Target, a pyridoxamine 5'-phosphate oxidase N-terminal domain-containing protein from Acidimicrobiales: MFVIPIPESHVALVSKPHGCIISTTTPSGLIQSTAMWFLYDDGKIKFSLIGHRKKFRNLEANPACTFFLMNPTNMSNVIEVRGTASIEPDADRAFVTKVRAQYGADGPPSDGPDDHRYIVTIDPARINTIPR

Starting design, a 94-residue minibinder: DDDDDDEDELLELLAIILKFKDFSEKYVSAVFDALESLMRAYMKKHPEKKPEIQALIIRLHEKKAEIFKSGDDDDEEIKQMLLQFIFELAGILS

Structure prediction before any mutation:
Amino acid sequence: MFVIPIPESHVALVSKPHGCIISTTTPSGLIQSTAMWFLYDDGKIKFSLIGHRKKFRNLEANPACTFFLMNPTNMSNVIEVRGTASIEPDADRAFVTKVRAQYGADGPPSDGPDDHRYIVTIDPARINTIPR
Amino acid sequence: DDDDDDEDELLELLAIILKFKDFSEKYVSAVFDALESLMRAYMKKHPEKKPEIQALIIRLHEKKAEIFKSGDDDDEEIKQMLLQFIFELAGILS
């Protein structure tokens, strides 16, 4: 399986704690876009999600997704990653803790006692950048 | 298909912030109020997130007061601060 890397020109952009937009497919076939924290980790774009969130259930039903990030101080500096999500449990919550630290959040997430955390990783099929 | 109304309102505020070119005091105040209203709605729907969202509301109030006290409004700085609150709320809710 080929891994499409984040282009070197945009590694700095994805390495900063900027918020992104994730687009997923709802059961009706309509596209839903939501704001998210993300982490560029081990060369990949990853998210922490609680398993009962709508966007998580969308990805379970249809793993096709798009990650979109625009530099908030330079709107001509953009990356879009189209691909498919792979999902694995974050049973010890080590990943969500890592994401939170990147965004300066103190302590553990305020999850409910029955909430389960997952790591969602995008396997890129196509990457678009501005500038190219 | 069941809409997630909370996520829709967050995206609407994001779009409003990104479109503004002139952050008058009236528009800035309205955006702060809308964001607080949304934070309070999320806190009600997600009671486990109450401590984090309450802390965020306190920070929102502090930043609003700083902006209107100084009168030294840099539109780009205000825009970045508002965007940060949007994405911090999204991060808490994820």

The site ran across the target's strands around C20, A35 and I50, bordered by W37, a basic stretch at R53–K55, R100, and an acidic loop spanning P109–D115. Binder helix 4 lay on the strands, with F87 against target G19, C20 and A35, while helix 3 faced the acidic loop and helix 1 reached target T34 and K55. All structures here were computer models, and all binding outcomes were predictions drawn from them. In each round, substitutions were made in the incumbent, the best binder so far.

In round 1, carrying K79→R and E88→R, the binder was predicted to be stronger than the starting design. On helix 4, R88 kept the glutamate's packing on target W37 and added a hydrogen bond to the backbone of target Y103, plausibly through its longer reach and donor groups. R79 gave up a faint contact with target M75. Neither was tested alone, and both were carried forward.

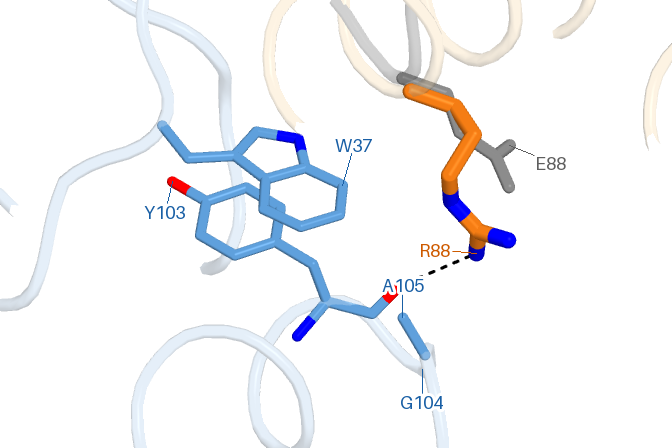
Binder E88→R beside target W37 and Y103, with the old side chain gray, the new one orange and target residues blue. Here and below, any dashes link polar atoms that lie close in one sampled model; the text counts only contacts that most of the models share.

In round 2, introducing D1→E, D4→W, E48→D and Q80→N lowered predicted affinity. At the binder's N-terminus, E1 left target K54 and W4 lost the aspartate's salt bridge to it. The shorter D48 no longer packed on target D111 and G112 but remained near the like charge of D115. N80 lost a hydrogen bond to the backbone of target P72. Any of these losses could have contributed, and the set was dropped.

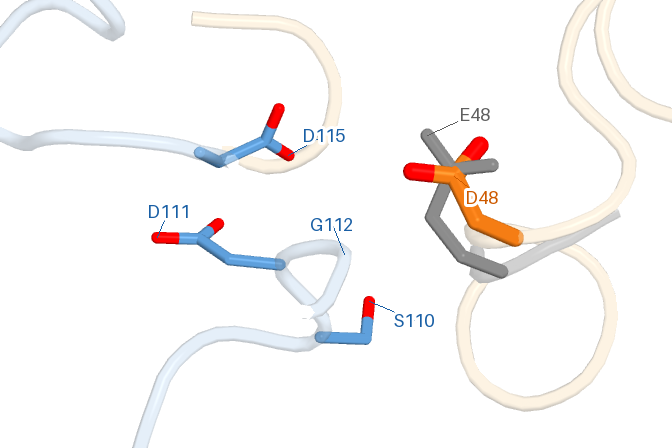
Binder E48→D beside target D111, G112 and D115.

In round 3, predicted affinity after E48→S, K49→Q and G91→H stood above the incumbent's. On helix 3, S48 removed a negative charge near target D115. Q49 removed a positive one near target R53 and R117, giving up a salt bridge to D111 but keeping a hydrogen bond to the backbone of S110. Neutral side chains may have suited this patch of mixed charge. On helix 4, H91 packed on target W37 and hydrogen-bonded to R100, where glycine had offered little. All three were kept, with the credit unresolved.

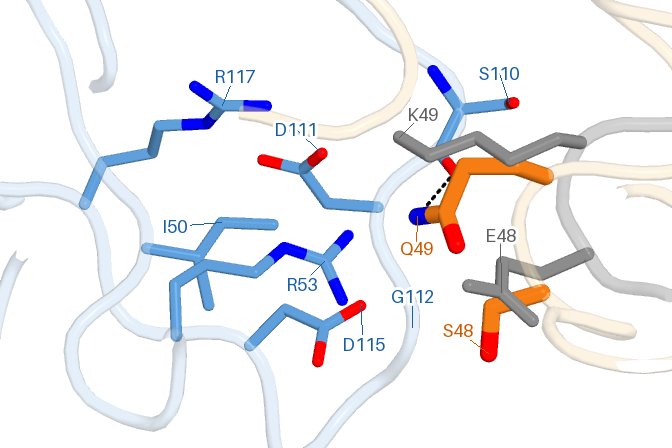
Binder K49→Q and E48→S among target R53, S110, D111, D115 and R117.

In round 4, L14→M, H46→F and F87→Y together had no clear effect on predicted binding. M14 only grazed the target, as leucine had, and F46 gained packing on target R53. Y87 covered target G19, C20 and A35 much as phenylalanine had, though without its backbone hydrogen bond to W37. The patch seemed to accept either ring. The incumbent stayed.

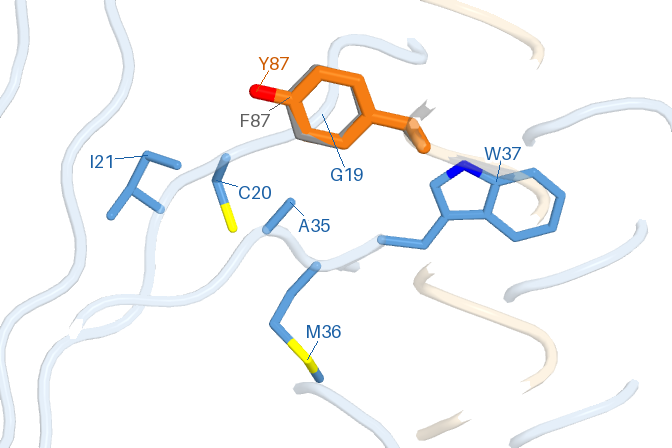
Binder F87→Y over target G19, C20 and A35.

In round 5, the variant with E52→D, Q80→E, R88→A and A90→G was predicted to bind better than the incumbent. D52 retained the salt bridge to target R100, packed on P109 and S110, and extended the hydrogen bonding with S110. Binder S48, Q49 and P51 also gained contacts on that loop, suggesting that the shorter acid let helix 3 settle closer. The helix 4 substitutions each trimmed packing, though A88 still rested on target W37. All four were carried forward as a group.

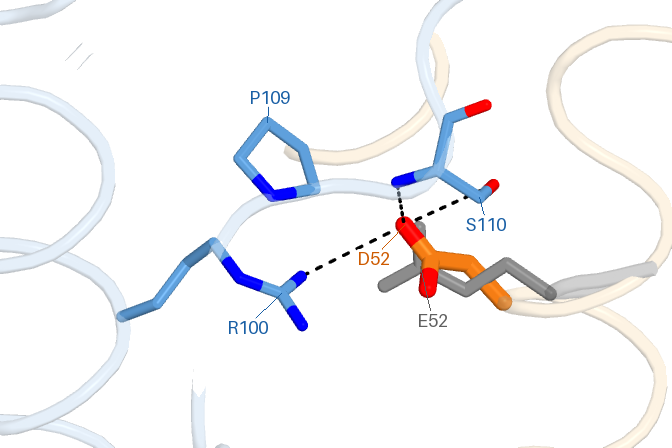
Binder E52→D with target R100, P109 and S110.

In round 6, carrying L11→T, D52→T and I92→L, the binder was expected to be weaker than the incumbent. T52 still hydrogen-bonded to target S110 but, being uncharged, lost the R100 salt bridge, along with its packing on the loop. Binder Q49 also lost its bonds to target D111 and D115. T11 remained marginal, and L92 gained a backbone hydrogen bond to target R53. Losing the acid was a plausible cause, and the set was discarded.

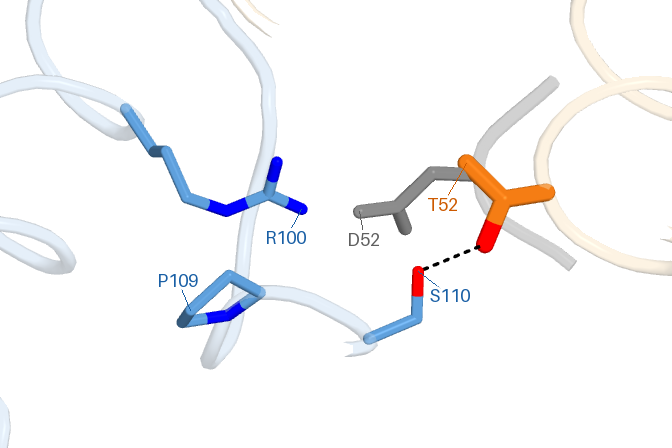
Binder D52→T with target R100, P109 and S110.

In round 7, introducing D2→P left predicted affinity about the same. Neither residue held a steady target contact from the N-terminal loop, and nearby binder D4 lost a hydrogen bond to target Q32 at no evident cost. D2 was retained.

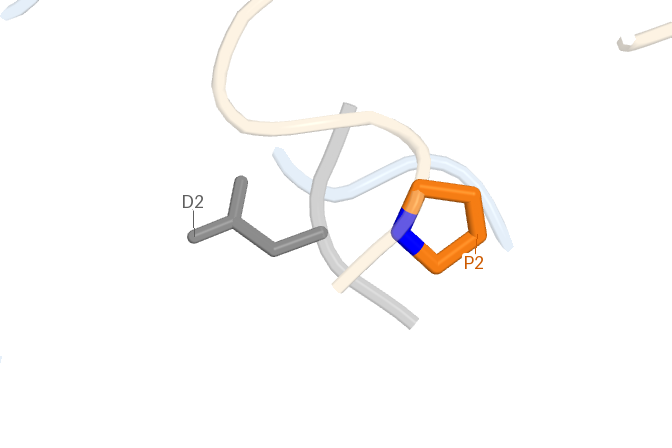
Binder D2→P, with the old binder laid onto the new pose and no target residue near enough to draw.

In round 8, predicted affinity after D1→W, Q49→N, H91→F and L93→Q fell far below the incumbent's. N49, one methylene shorter, lost glutamine's hydrogen bonds to target D111 and D115, and Q93 lost the backbone hydrogen bond to target R53. F91 kept the packing on target W37 and R100 and added V96, while position 1 stayed out of contact. The lost polar bonds looked the likelier explanation. Nothing was kept.

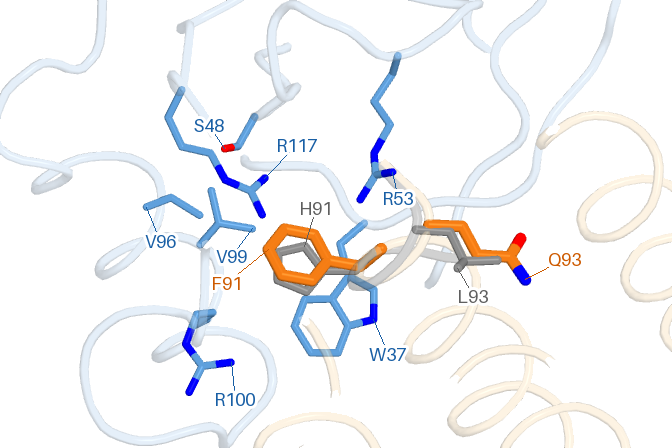
Binder H91→F and L93→Q near target W37, R53, V96 and R100.

In round 9, H91→N on its own improved predicted binding. Histidine had packed on target W37 and R100, whereas asparagine packed on M36 and W37 and hydrogen-bonded to the W37 backbone. Binder S94 also gained packing on target M36. The compact amide apparently fitted this spot better than a ring, enough to outweigh the loss of binder D4's bonds to target Q32 and K54. This became the incumbent.

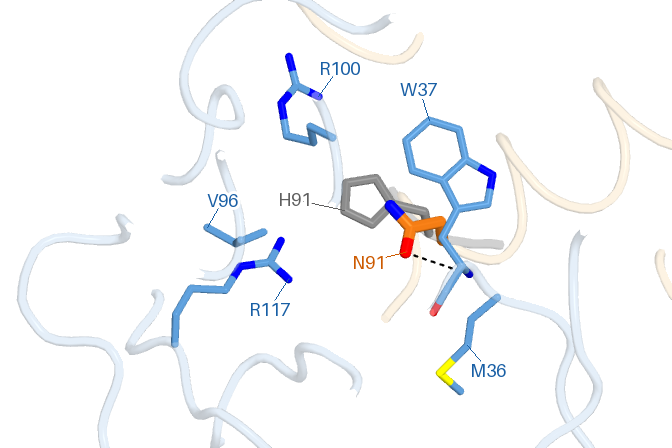
Binder H91→N beside target M36, W37 and R100.

In round 10, the variant with K50→I, F87→M, I92→P and L93→V was predicted to bind far worse than the incumbent. It yielded no reliable bound structure, so its contacts could not be read. It had lost the ring covering target G19, C20 and A35, and proline could have distorted helix 4 beside L93's backbone bond to target R53. K50 had only brushed target S110. The set was dropped.

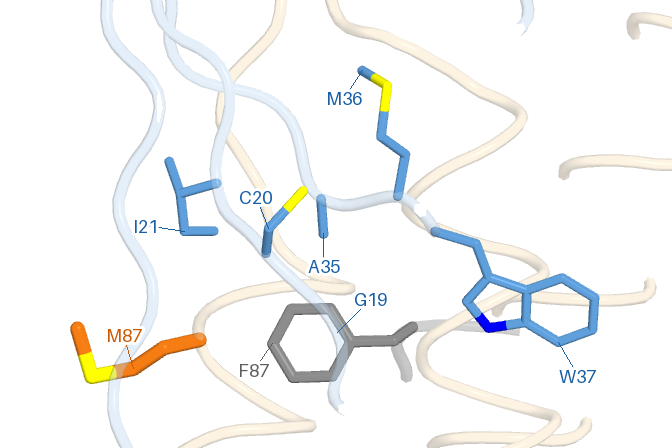
Binder F87→M near target G19, C20 and A35, with the variant laid onto the earlier design's pose.

In round 11, carrying L18→F, A41→Q and E76→A, the binder was predicted to be about as strong as the incumbent. On helix 1, F18 extended leucine's packing on target M70 to M75, a reasonable pairing of ring and methionines. Neither Q41 nor A76 made steady target contact. None was adopted.

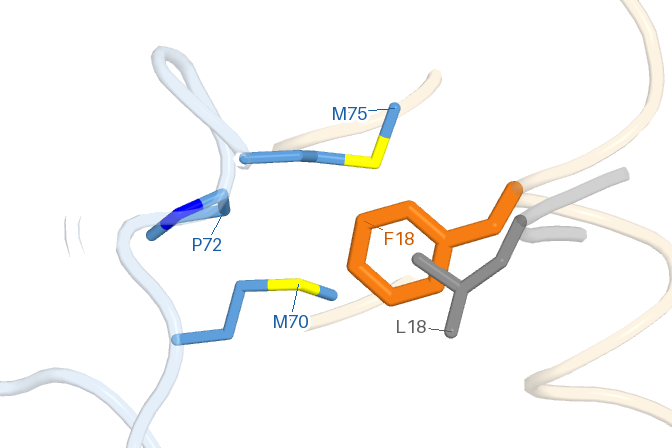
Binder L18→F near target M70, P72 and M75.

In round 12, introducing L18→F alone left predicted affinity essentially unchanged. The ring again reached target M75, while binder S94 lost its packing on target M36. The extra hydrophobic contact brought no net gain, so L18 stayed.

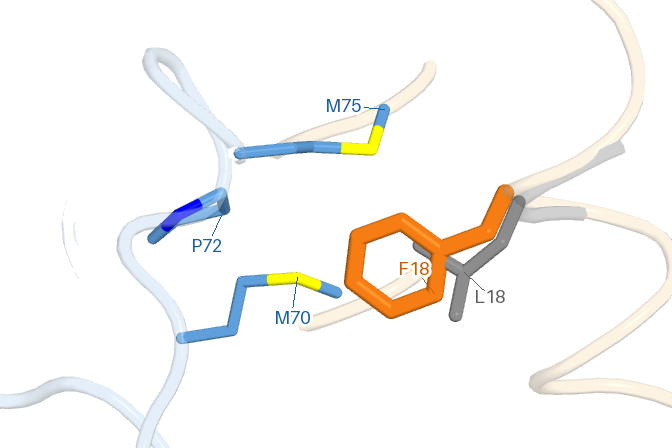
Binder L18→F beside target M70, P72 and M75.

In round 13, predicted affinity after D4→H, F87→N and S94→E stood far below the incumbent's. The complex could not be modelled with confidence. N87 replaced the aromatic ring with a small polar group, and E94 put a larger, charged side chain where serine had packed on target M36 and hydrogen-bonded to I50 and K55. Either seemed more consequential than changing D4, which had hardly reached target Q32. All were discarded.

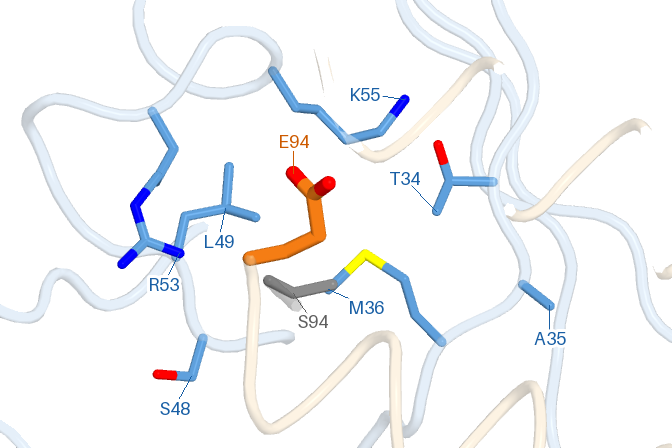
Binder S94→E near target M36, R53 and K55.

In round 14, L18→F with D74→T had little effect on predicted binding. F18 once more spanned target M70 and M75, and loop position 74 made no steady target contact as either residue. The incumbent was unchanged.

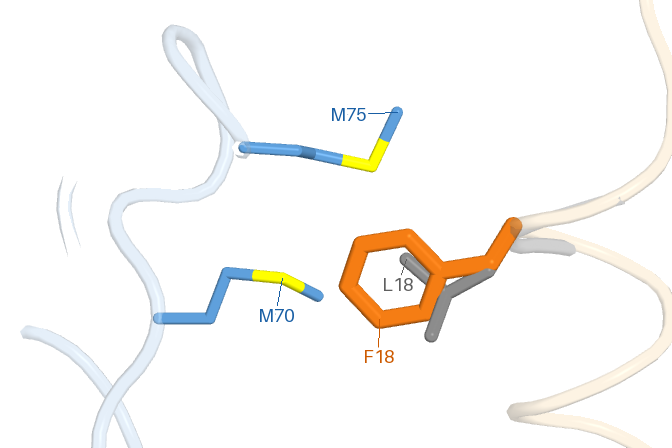
Binder L18→F against target M70 and M75.

In round 15, the variant with L11→Y, E76→S and A88→K was predicted to bind far worse than the incumbent. Y11 turned a glancing contact into packing on target S33 and hydrogen bonds to the S33 and T34 backbone. K88 still packed on target W37, and S76 lost only faint contacts. Binder L18 came off target M70, perhaps because tyrosine shifted helix 1, but the contacts did not explain so large a drop. The set was rejected.

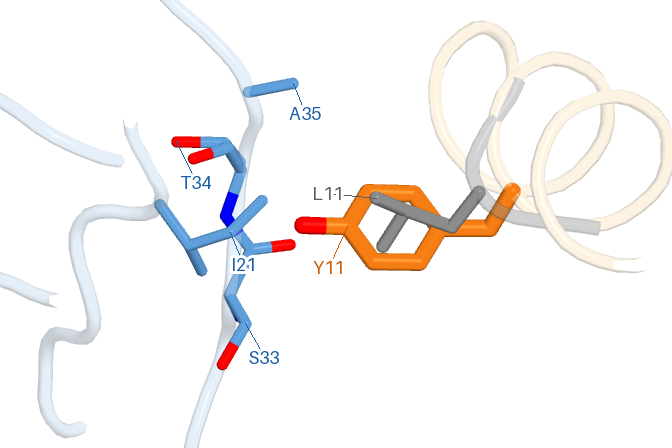
Binder L11→Y near target I21, S33, T34 and A35.

In round 16, carrying E76→F and A88→E, the binder was expected to be much like the incumbent in strength. F76 found no steady target contact. E88 packed on target W37, as alanine, arginine and lysine had, suggesting that this contact needed no particular charge. Neither was kept.

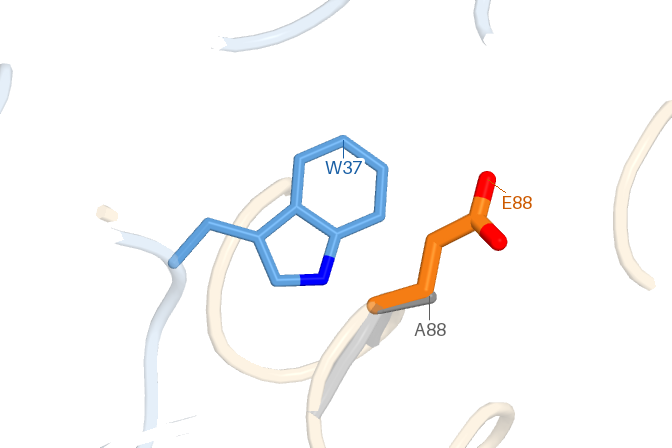
Binder A88→E beside target W37.

In round 17, introducing Q49→V sharply lowered predicted affinity. Glutamine had hydrogen-bonded to target R53, D111 and D115, its amide able both to donate and to accept. Valine could do neither and only grazed R53. Binder S48 also lost its bond to target S110, and D52 its salt bridge to R100, so Q49 probably helped seat helix 3 as a whole. Glutamine was retained.

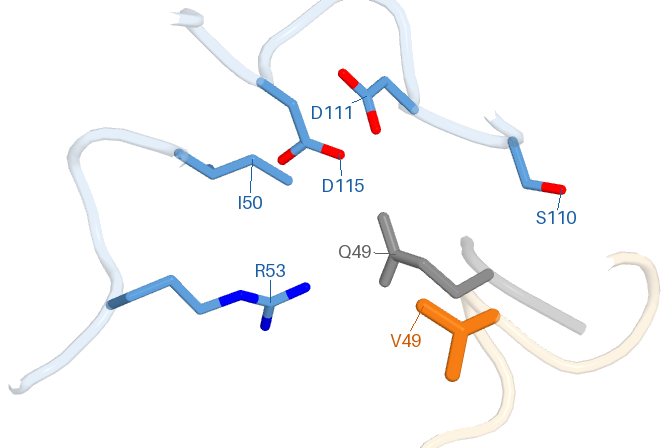
Binder Q49→V among target R53, D111 and D115.

In round 18, predicted affinity after D5→E stood level with the incumbent's. Aspartate on helix 1 had made no steady contact, while the longer glutamate packed on target R53 and K54 and hydrogen-bonded to the K54 backbone. The contacts did not explain the lack of benefit, and D5 stayed.

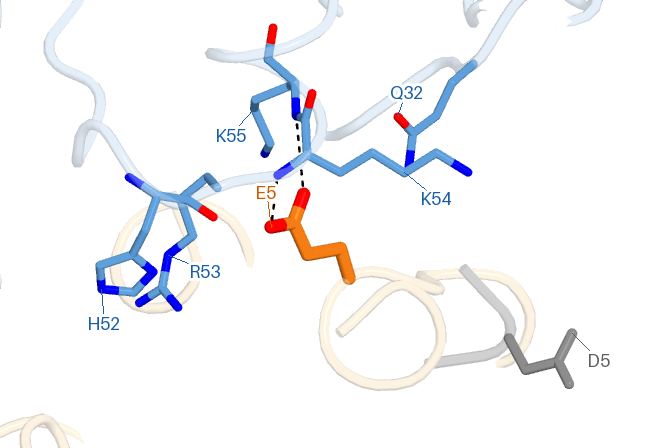
Binder D5→E near target R53, K54 and K55, with the old binder laid onto the new pose.

The best design was the one from round 9, with a confidently modelled interface and far better predicted binding than the start. Its net substitutions were E48→S, K49→Q, E52→D, K79→R, Q80→E, E88→A, A90→G and G91→N.

Final design: DDDDDDEDELLELLAIILKFKDFSEKYVSAVFDALESLMRAYMKKHPSQKPDIQALIIRLHEKKAEIFKSGDDDDEEIREMLLQFIFALGNILS

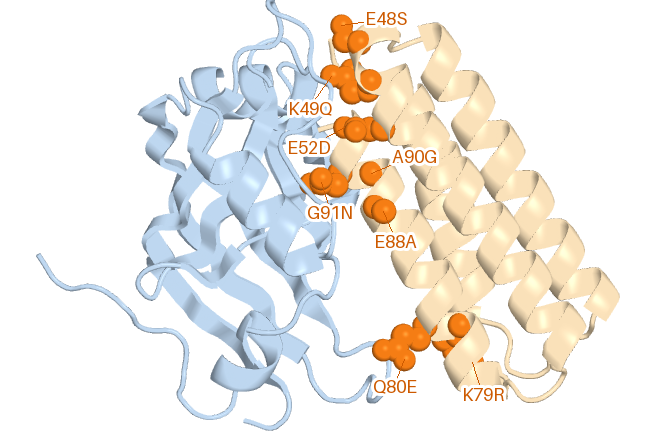
The whole final complex, with the target pale blue, the binder pale orange and side chains that differ from the start as orange spheres.

The predictions favored a binder anchored in two places. On helix 3, they favored glutamine at 49 to bridge target R53, D111 and D115, aspartate at 52 to engage target R100 and S110, and a small neutral residue at 48. On helix 4, they favored an aromatic ring at 87 over target G19, C20 and A35, and asparagine at 91 against target M36 and W37, with L93 and S94 preserved to hold target R53, I50 and K55. The evidence was firmest for 49 and 91, where single substitutions isolated the effect.

The predictions argued against a shorter or nonpolar residue at 49 and, less directly, against losing the acid at 52 or the ring at 87, or placing proline at 92 or tyrosine at 11. Extra contacts from binder positions 5 and 18 brought no predicted gain.